A phenylalanine sits beside a histidine in one loop of the target, offering an aromatic face and a hydrogen-bonding partner side by side. The target is a Rieske domain-containing protein from Gammaproteobacteria, and the binder is an antibody Fv. Nothing here has been assayed: the structures and the effects on binding all come from a model.

Target sequence: MNEWINVIAVSALPEGERHLTMAKGHPILIFNLEGNFYAIEDCCTHQGLPLSDGELQGNEITCPFHGAKFNIITGEVTEPPAFENLITFETRVIEGMLQILI

Starting Fv: VH: QVQLVESGGGVVQPGRSLRLSCASSGFTFSDHDMHWVRQPPGKGLEWVAFIISNGSKKYYSDSVKGRFTISRDNSKNTVYLQMNSLRAEDTALYYCARRMEGGRYGNDMDYWGQGTLVTVSS VL: EIVLTQSPSSLSASVQDRVTITCRASQVVYYPLAWFQQKPGKAPKLLIYATDKLQSGVPSRFRGSGSGTDFTLTISSLQPEDFATYYCQQIDPKSWTFGGGTKVDIK

This is the structural model for those sequences.
């Protein structure tokens, strides 16, 4: 059953920053990109290694291990060796608190 | 029948170099990232180095960074550890370990070799 | 850099005892944790991955749990083959950290 879970105050995640959290056993990586918040599972679909240290260029994160790339907004895989999309989570802001739906 | 066999250990003086090899069989070596992990006699495990399956990315613990180099030759199914400027604290049994294909979060070292002993003493 | 501190460093127990080993991270851990078993003269063996998932062939008496800074490995009914040293391990992006180990001896 999906529910809205508090993550972090919006003031603690400035534009261009990312935040790693854990919810329901999943590592979740959240980006503030131009004032919008996007949440992905922190697990590259190629080999399951973390994306948290990956370089972000525009909307595209590069896995720092094998170089697979993903759109952080849609979760769509954009470059091999991954071939499956990331899991994404809906976000919202309620009274200055960022929440994810998980 | 996954096998990993380390070799090249021995006794060396501080400041010298040594090269370890880990020969593999029973799996498609080129599909797997590889680790070196060491264990000083009577002590715990310490991760040393990591190399991705195609060899293009390498990561090291702070204790060996700048002195050790991990490499691999996929045509020989072998991973190497070049150890330069050896110190007494590098004395340990050195294991190679395979990262499980499709593993999660980088902590799935599912097969290990028997280790090769490196002793650094004057 | 994350430091994993295991407690106790050693313990003595009897066959059929319930054994609990803890692993504490020096800061909040956002990645799942692994546990390894090592018998004298042998290489470590993967026991638990993803904090609470049993590796293939591992008996169900082993159970992993925890989150944040505190993780546990529980052996519900200790068997003679379980006398070994146990290590926790966690990725800290681009590095791998082991705990100091917990030796489980026969009483």
């Amino acid at each position: 059953m999906n529910e809205w879970i508090n993550v972090i105050a919006v003031s603690a995640l400035p534009e261009g920053e990312r935040h790693l959290t854990m919810a329901k056993g999943h590592p979740i990586l959240i980006f503030n990109l131009e004032g919008n918040f996007y949440a992905i599972e922190d697990c590259c679909t190629h080999q399951g290694l973390p994306l948290s240290d990956g370089e972000l260029q525009g909307n595209e994160i590069t896995c720092p291990f094998h170089g697979a790339k993903f759109n952080i907004i849609t979760g769509e895989v954009t470059e091999p060796p991954a071939f499956e999309n990331l899991i994404t989570f809906e976000t919202r802001v309620i009274e200055g608190m960022l929440q994810i739906l998980i | 029948q996954v096998q990993l066999v380390e070799s090249g250990g021995g006794v060396v003086q501080p400041g010298r170099s040594l090269r370890l090899s880990c020969a593999s069989s029973g799996f498609t070596f080129s599909d797997h990232d590889m680790h070196w992990v060491r264990q000083p006699p009577g002590k715990g495990l310490e991760w040393v180095a990591f190399i991705i399956s195609n060899g293009s990315k390498k990561y090291y613990s702070d204790s060996v960074k700048g002195r050790f180099t991990i490499s691999r030759d996929n045509s020989k199914n072998t991973v190497y550890l070049q150890m330069n400027s050896l110190r007494a604290e590098d004395t340990a049994l050195y294991y190679c370990a395979r990262r499980m294909e499709g593993g999660r979060y980088g902590n799935d070292m599912d097969y290990w070799g028997q280790g090769t002993l490196v002793t650094v003493s004057s | 850099e994350i430091v994993l501190t295991q407690s106790p460093s050693s313990l003595s127990a009897s066959v059929q005892d319930r054994v609990t080993i803890t692993c504490r991270a020096s800061q909040v851990v956002y990645y799942p944790l692994a546990w390894f078993q090592q018998k004298p003269g042998k290489a470590p063996k993967l026991l638990i991955y993803a904090t609470d998932k049993l590796q293939s062939g591992v008996p169900s008496r082993f159970r992993g749990s925890g989150s944040g800074t505190d993780f546990t490995l529980t052996i519900s009914s200790l068997q003679p083959e379980d006398f070994a040293t146990y290590y926790c391990q966690q990725i800290d992006p681009k590095s791998w950290t082991f705990g100091g180990g917990t030796k489980v001896d026969i009483k």

Numbering runs sequentially along each chain, following no antibody scheme. Binder residues are marked heavy-chain or light-chain; all others are the target's. The heavy chain meets that Phe65–His66 pair and the loop around Gln47, while the light chain covers Leu20, Pro27 and Pro50. Each round modifies the incumbent, the best design so far.

Round one combines heavy-chain Ile52Val and Gly102Pro with light-chain Lys94Phe. The isoleucine, in CDR-H2, rests against Phe65 and His66; the glycine, in CDR-H3, hydrogen-bonds to Gln47 through its backbone; the lysine, in CDR-L3, lies on Pro64. Upon these substitutions, the complex is predicted to form less readily, and the starting design stays. The model cannot place the variant reliably. Proline lacks an amide hydrogen and restricts the backbone, making it a plausible culprit, though none of the three is tested alone.

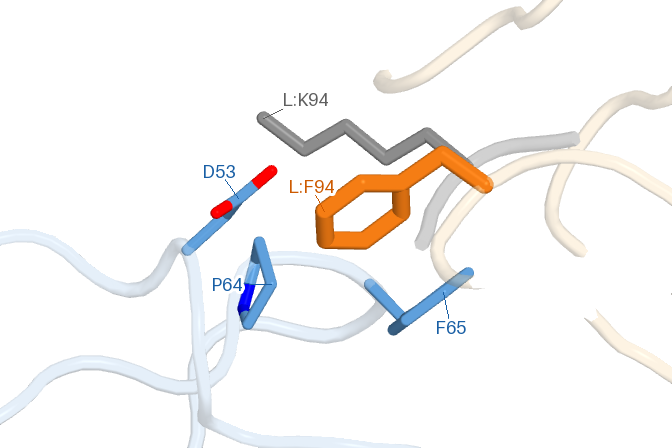
Light-chain Lys94Phe near Asp53, Pro64 and Phe65, with the old side chain gray, the new one orange and target residues blue. In every panel, a dashed line is a polar contact in that particular model; some don't hold up in repeat predictions, and the text doesn't count them.

Round two brings heavy-chain Ser53Asp, where the serine grazes His66, and light-chain Tyr30Phe, where the CDR-L1 tyrosine lies against Leu20 and Thr21. Swapping these in is expected to give a stronger binder, which becomes the incumbent. The aspartate remains peripheral, while the phenylalanine also reaches Met22; light-chain Tyr31 loses Pro27. A ring without a hydroxyl may suit this largely nonpolar strand, but either substitution could be responsible.

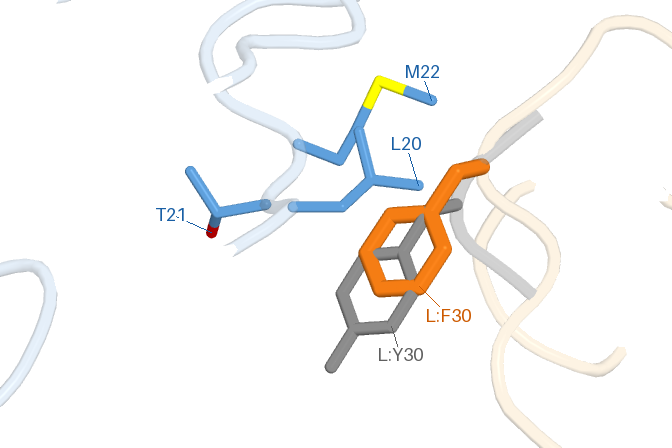
Light-chain Tyr30Phe beside Leu20, Thr21 and Met22.

Round three tries light-chain Tyr31Phe and Pro93Ser. The tyrosine contacts Leu20, Asp42 and Pro50 and hydrogen-bonds to Asp42 and Ser52; the proline, in CDR-L3, touches Pro50 and Asp53. This variant is computed to bind about as well as the incumbent and is set aside. The phenylalanine gives up the hydrogen bonds and settles among Pro27, Leu49 and Pro50. The serine hydrogen-bonds to Asp53, while light-chain Lys94 loses its salt bridge there. Gains and losses apparently cancel.

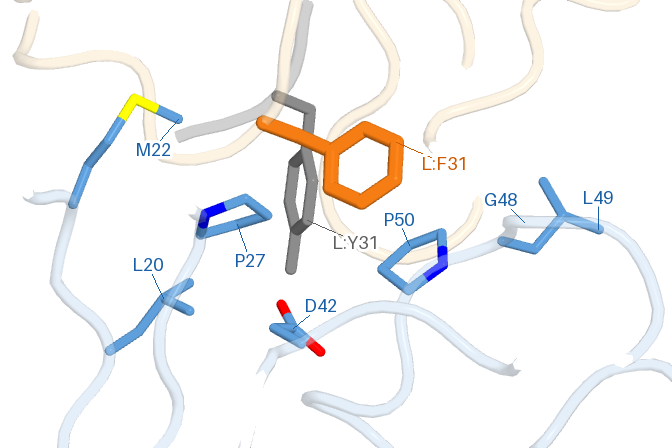
Light-chain Tyr31Phe among Leu20, Pro27, Asp42, Leu49 and Pro50.

Round four pairs light-chain Pro93Ser with heavy-chain Tyr59Ile, replacing a CDR-H2 ring that leans on Phe65 and hydrogen-bonds to the Pro64 backbone. Predicted binding stays about where it was, and so does the incumbent. The serine again bonds to Asp53. The isoleucine only brushes Phe65, but heavy-chain Lys57 takes over the bond to Pro64, which may cushion the loss.

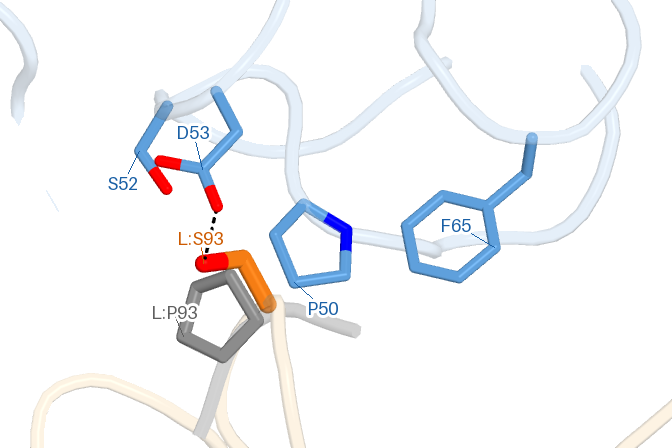
Light-chain Pro93Ser near Pro50, Ser52, Asp53 and Phe65.

Round five makes heavy-chain Glu101Tyr, at the fringe of Gln47, and light-chain Trp96Lys, removing an indole that rests on Phe65. The modelled interface binds much as before, so neither is kept. The tyrosine lies against Gln47, the lysine finds no lasting partner, and light-chain Pro93 now meets Phe65. Either the tryptophan is dispensable or the new contacts compensate.

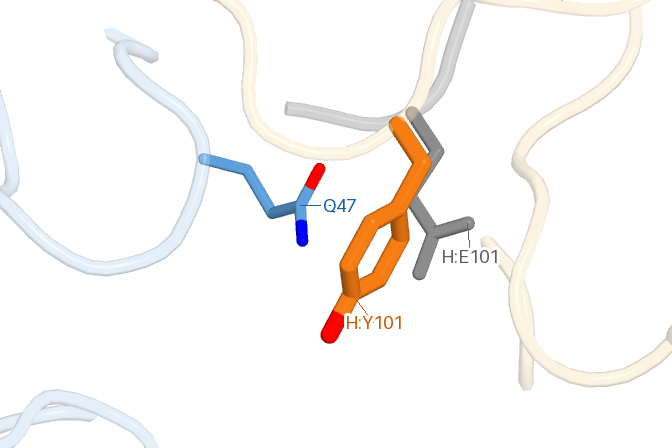
Heavy-chain Glu101Tyr beside Gln47.

Round six joins heavy-chain Met100Gln, where the methionine only skims Gln47, to light-chain Tyr31Phe, again removing the hydroxyl at Asp42 and Ser52. Binding-wise, the variant is predicted to be severely impaired, and it is dropped. No dependable structure of the complex emerges. Since the phenylalanine was tolerated in round three, suspicion falls on the glutamine. The methionine's slight contact cannot explain this; perhaps it supports CDR-H3 from within.

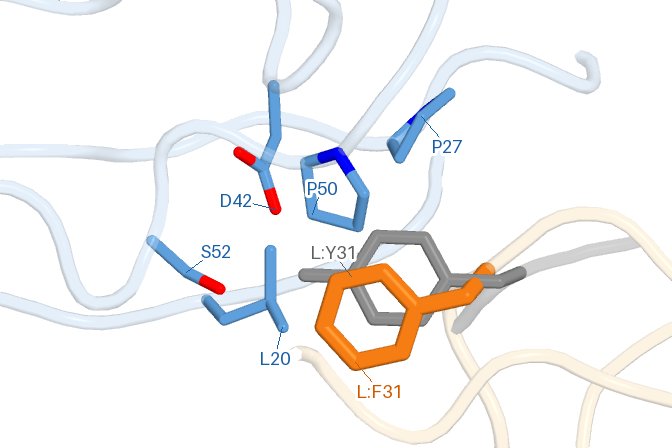
Light-chain Tyr31Phe with Leu20, Pro27, Asp42, Pro50 and Ser52.

Round seven revisits light-chain Tyr31Phe and Pro93Ser, adding heavy-chain Arg99Lys. This CDR-H3 arginine hydrogen-bonds to Gln47 and touches Leu49. Upon these changes, the complex is expected to form more readily, and all three are carried forward. The lysine bonds to both the backbone and side chain of Gln47 and keeps Leu49. The phenylalanine meets Pro27, Cys43 and Pro50, and the serine bonds to Asp53. The light-chain pair alone was neutral, so the lysine appears decisive in this background, perhaps because its smaller charged tip fits the loop more closely.

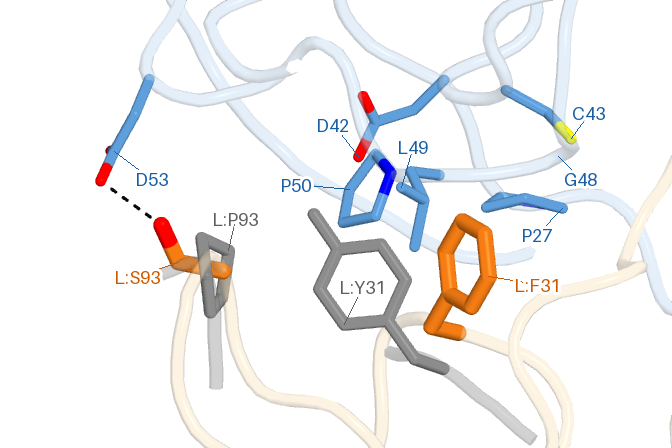
Light-chain Tyr31Phe and Pro93Ser with Pro27, Cys43, Leu49, Pro50 and Asp53.

Round eight introduces heavy-chain Asp31Ser, at a CDR-H1 position with no persistent target contact, and light-chain Ile91Leu, where the isoleucine rests on Pro50. Swapping in this pair yields a stronger predicted binder and a new incumbent. The serine is likewise unengaged, and the leucine keeps Pro50, so the contacts do not explain the gain. A better fit against the proline, or one less negative charge facing an acidic target, might contribute.

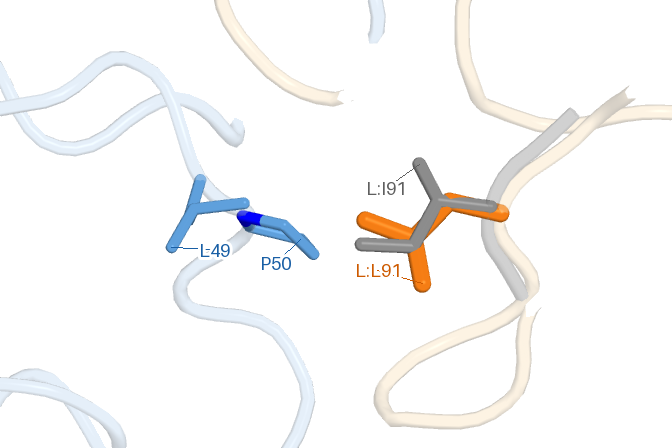
Light-chain Ile91Leu beside Leu49 and Pro50.

Round nine tests heavy-chain Gly103Leu and light-chain Phe31Val. The glycine skirts His46, Gln47 and Gly48, and the phenylalanine spans Pro27, Leu49 and Pro50. This variant is modelled as weaker than the incumbent and is discarded. The leucine adds no firm contact, the valine retains only Pro50, and light-chain Pro32 loses Pro27. Valine is probably too short for this hydrophobic patch, although the leucine may also strain CDR-H3.

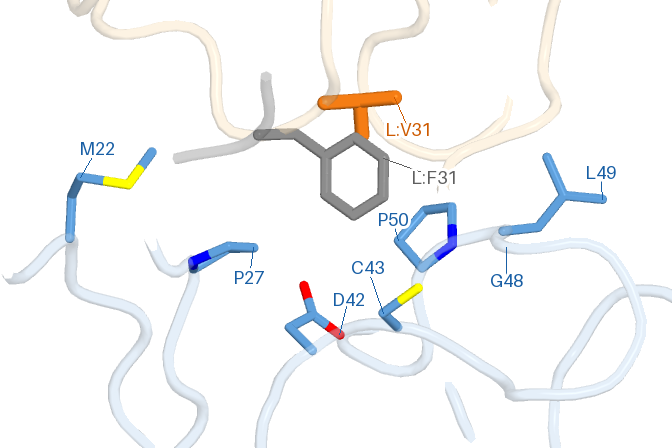
Light-chain Phe31Val amid Pro27, Cys43, Leu49 and Pro50.

Round ten makes heavy-chain Asp33Gly and Arg104Leu. The CDR-H1 aspartate hydrogen-bonds to His66, while the arginine forms a salt bridge with Glu41 and lies against Ile87. Here predicted binding gets much worse, and the incumbent stands. The model finds no convincing arrangement of the complex. Neither replacement can sustain the old polar interaction, so separate anchors are probably lost together.

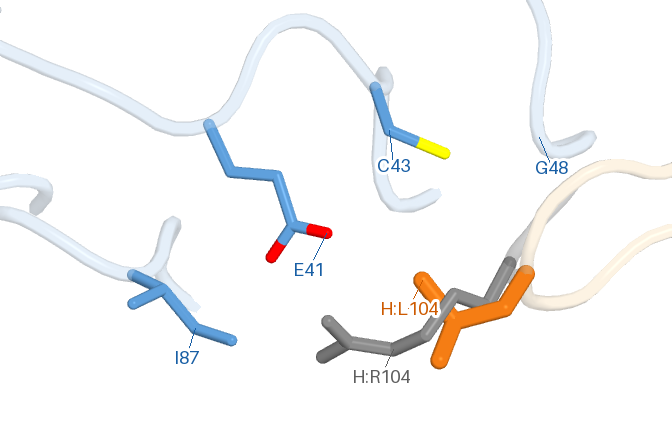
Heavy-chain Arg104Leu near Glu41, Cys43 and Ile87.

Round eleven changes light-chain Pro32Tyr and Ser93Thr. The CDR-L1 proline touches Met22 and Pro27, and the serine hydrogen-bonds to Asp53. The resulting interface is computed to bind better, and this variant takes over. The tyrosine covers Pro27 and Cys43, which heavy-chain Tyr105 relinquishes along with a bond to Glu41. The threonine rests against Asp53 without the hydrogen bond. The new ring may cover this patch better than the one it displaces, but the threonine could share the credit.

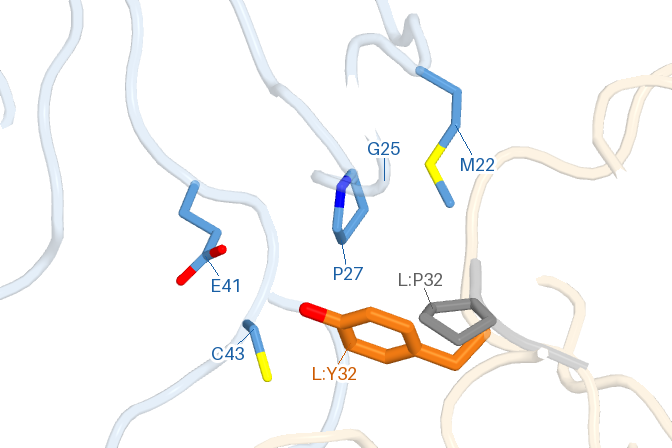
Light-chain Pro32Tyr near Met22, Pro27, Glu41 and Cys43.

Round twelve restores two starting residues with light-chain Phe30Tyr and Thr93Pro, at the contacts with Leu20 and Thr21 and with Asp53, respectively. In binding terms, the variant is predicted to be impaired, so neither is retained. The tyrosine keeps the same partners, while the proline turns to Pro50 and Phe65. Light-chain Leu91 loses Pro50, and CDR-H3 reshuffles its hydrogen bonds. The result fits round two's hint in favor of phenylalanine, though the proline may be disturbing its neighbors.

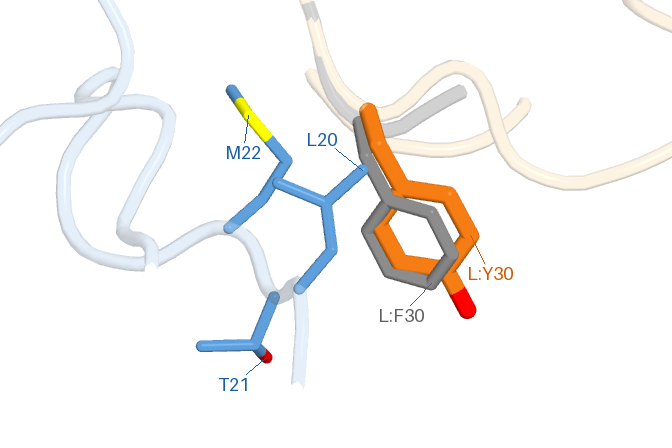
Light-chain Phe30Tyr beside Leu20, Thr21 and Met22.

Round thirteen combines heavy-chain Asp33Gly, again at the His66 hydrogen bond, with heavy-chain Tyr105Phe, whose ring now only grazes Cys43 and Gly48. Upon these substitutions, the modelled complex forms far less readily, and the incumbent remains. The glycine has no hold on the target, and the phenylalanine stays marginal. Heavy-chain Asp53 picks up a bond to His66, evidently without rescuing the design. Both variants carrying this glycine fare very poorly, which implicates the missing aspartate.

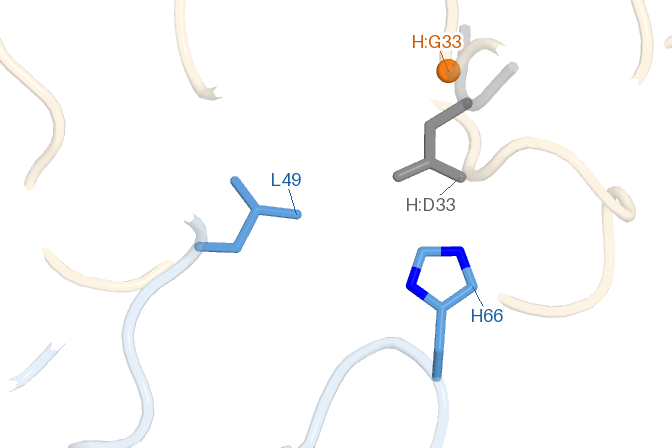
Heavy-chain Asp33Gly near Leu49 and His66.

Round fourteen applies heavy-chain Lys99Ser and light-chain Thr93Tyr. The lysine bonds to the Gln47 backbone and contacts Leu49; the threonine abuts Asp53. Swapping these in is predicted to leave a weaker binder, which is not kept. The tyrosine gains a hydrogen bond to Asp53, but the serine scarcely reaches Gln47, and heavy-chain Gly102 and Gly106 lose their bonds to that loop. Despite new bonds elsewhere in CDR-H3, the lysine's reach is probably missed.

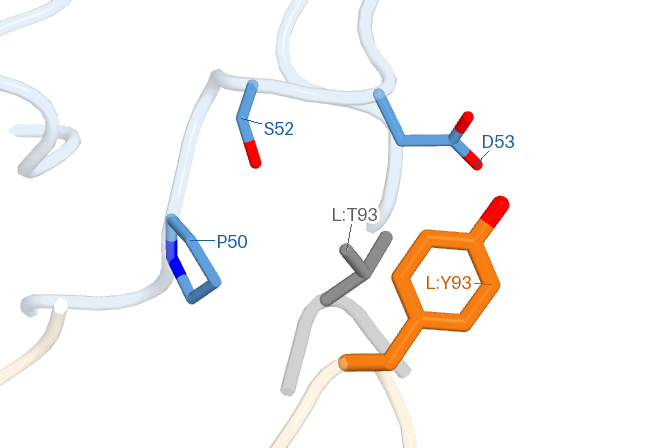
Light-chain Thr93Tyr near Pro50, Ser52 and Asp53.

Round fifteen introduces heavy-chain Asp33Glu, at the His66 contact, and light-chain Thr93Glu, at the Asp53 contact. This variant is expected to bind far more weakly than the incumbent and is also dropped. The heavy-chain glutamate preserves the bond to His66, but the light-chain glutamate brings its negative charge close to Asp53. Repulsion is the likeliest explanation, although the longer heavy-chain acid may also shift the fit.

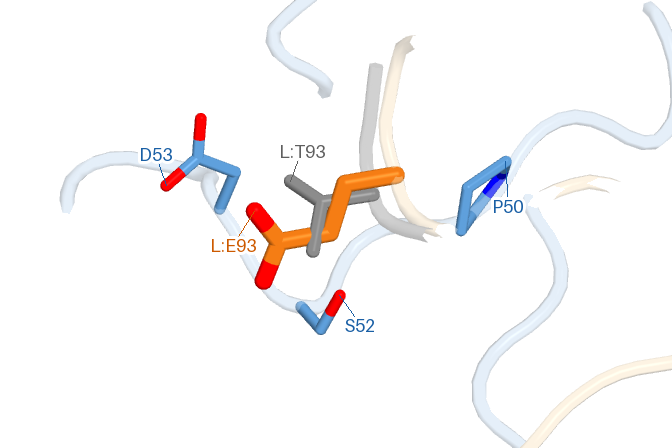
Light-chain Thr93Glu near Pro50, Ser52 and Asp53.

The best design overall is the one from round eleven, with a confidently modelled interface and far better predicted binding than the start. It carries heavy-chain Asp31Ser, Ser53Asp and Arg99Lys, and light-chain Tyr30Phe, Tyr31Phe, Pro32Tyr, Ile91Leu and Pro93Thr.

Final Fv: VH: QVQLVESGGGVVQPGRSLRLSCASSGFTFSSHDMHWVRQPPGKGLEWVAFIIDNGSKKYYSDSVKGRFTISRDNSKNTVYLQMNSLRAEDTALYYCARKMEGGRYGNDMDYWGQGTLVTVSS VL: EIVLTQSPSSLSASVQDRVTITCRASQVVFFYLAWFQQKPGKAPKLLIYATDKLQSGVPSRFRGSGSGTDFTLTISSLQPEDFATYYCQQLDTKSWTFGGGTKVDIK

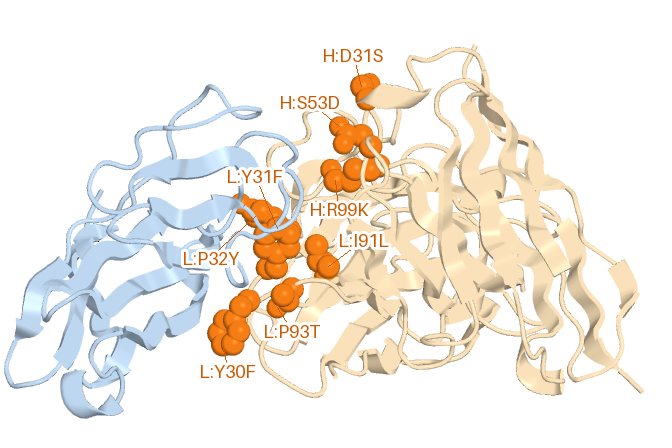
The whole final complex, with the target pale blue, the binder pale orange and side chains that differ from the start as orange spheres.

For this target, the predictions favor polar anchors from the heavy chain and hydrophobic cover from the light chain. His66 wants an acid at heavy-chain position 33, with aspartate the best supported, and Phe65 wants nonpolar neighbors such as heavy-chain Phe50 and Ile52. The Gln47–Gly48 loop suits heavy-chain Lys99 and the backbone bonds of heavy-chain Gly102, Gly103 and Gly106, while Glu41 pairs with heavy-chain Arg104. The surface from Leu20 through Pro27 and Cys43 to Pro50 favors aromatic rings at light-chain positions 30 to 32, with light-chain Leu91 alongside. Asp53 suits a small neutral residue at light-chain position 93 and the positive charge of light-chain Lys94.

Though inferred from combined substitutions, the changes to avoid are shortening heavy-chain Asp33, Lys99 or light-chain Phe31, removing the charge of heavy-chain Arg104, making heavy-chain Met100 polar, stiffening or enlarging the CDR-H3 glycines, and placing an acid beside the target's Asp53.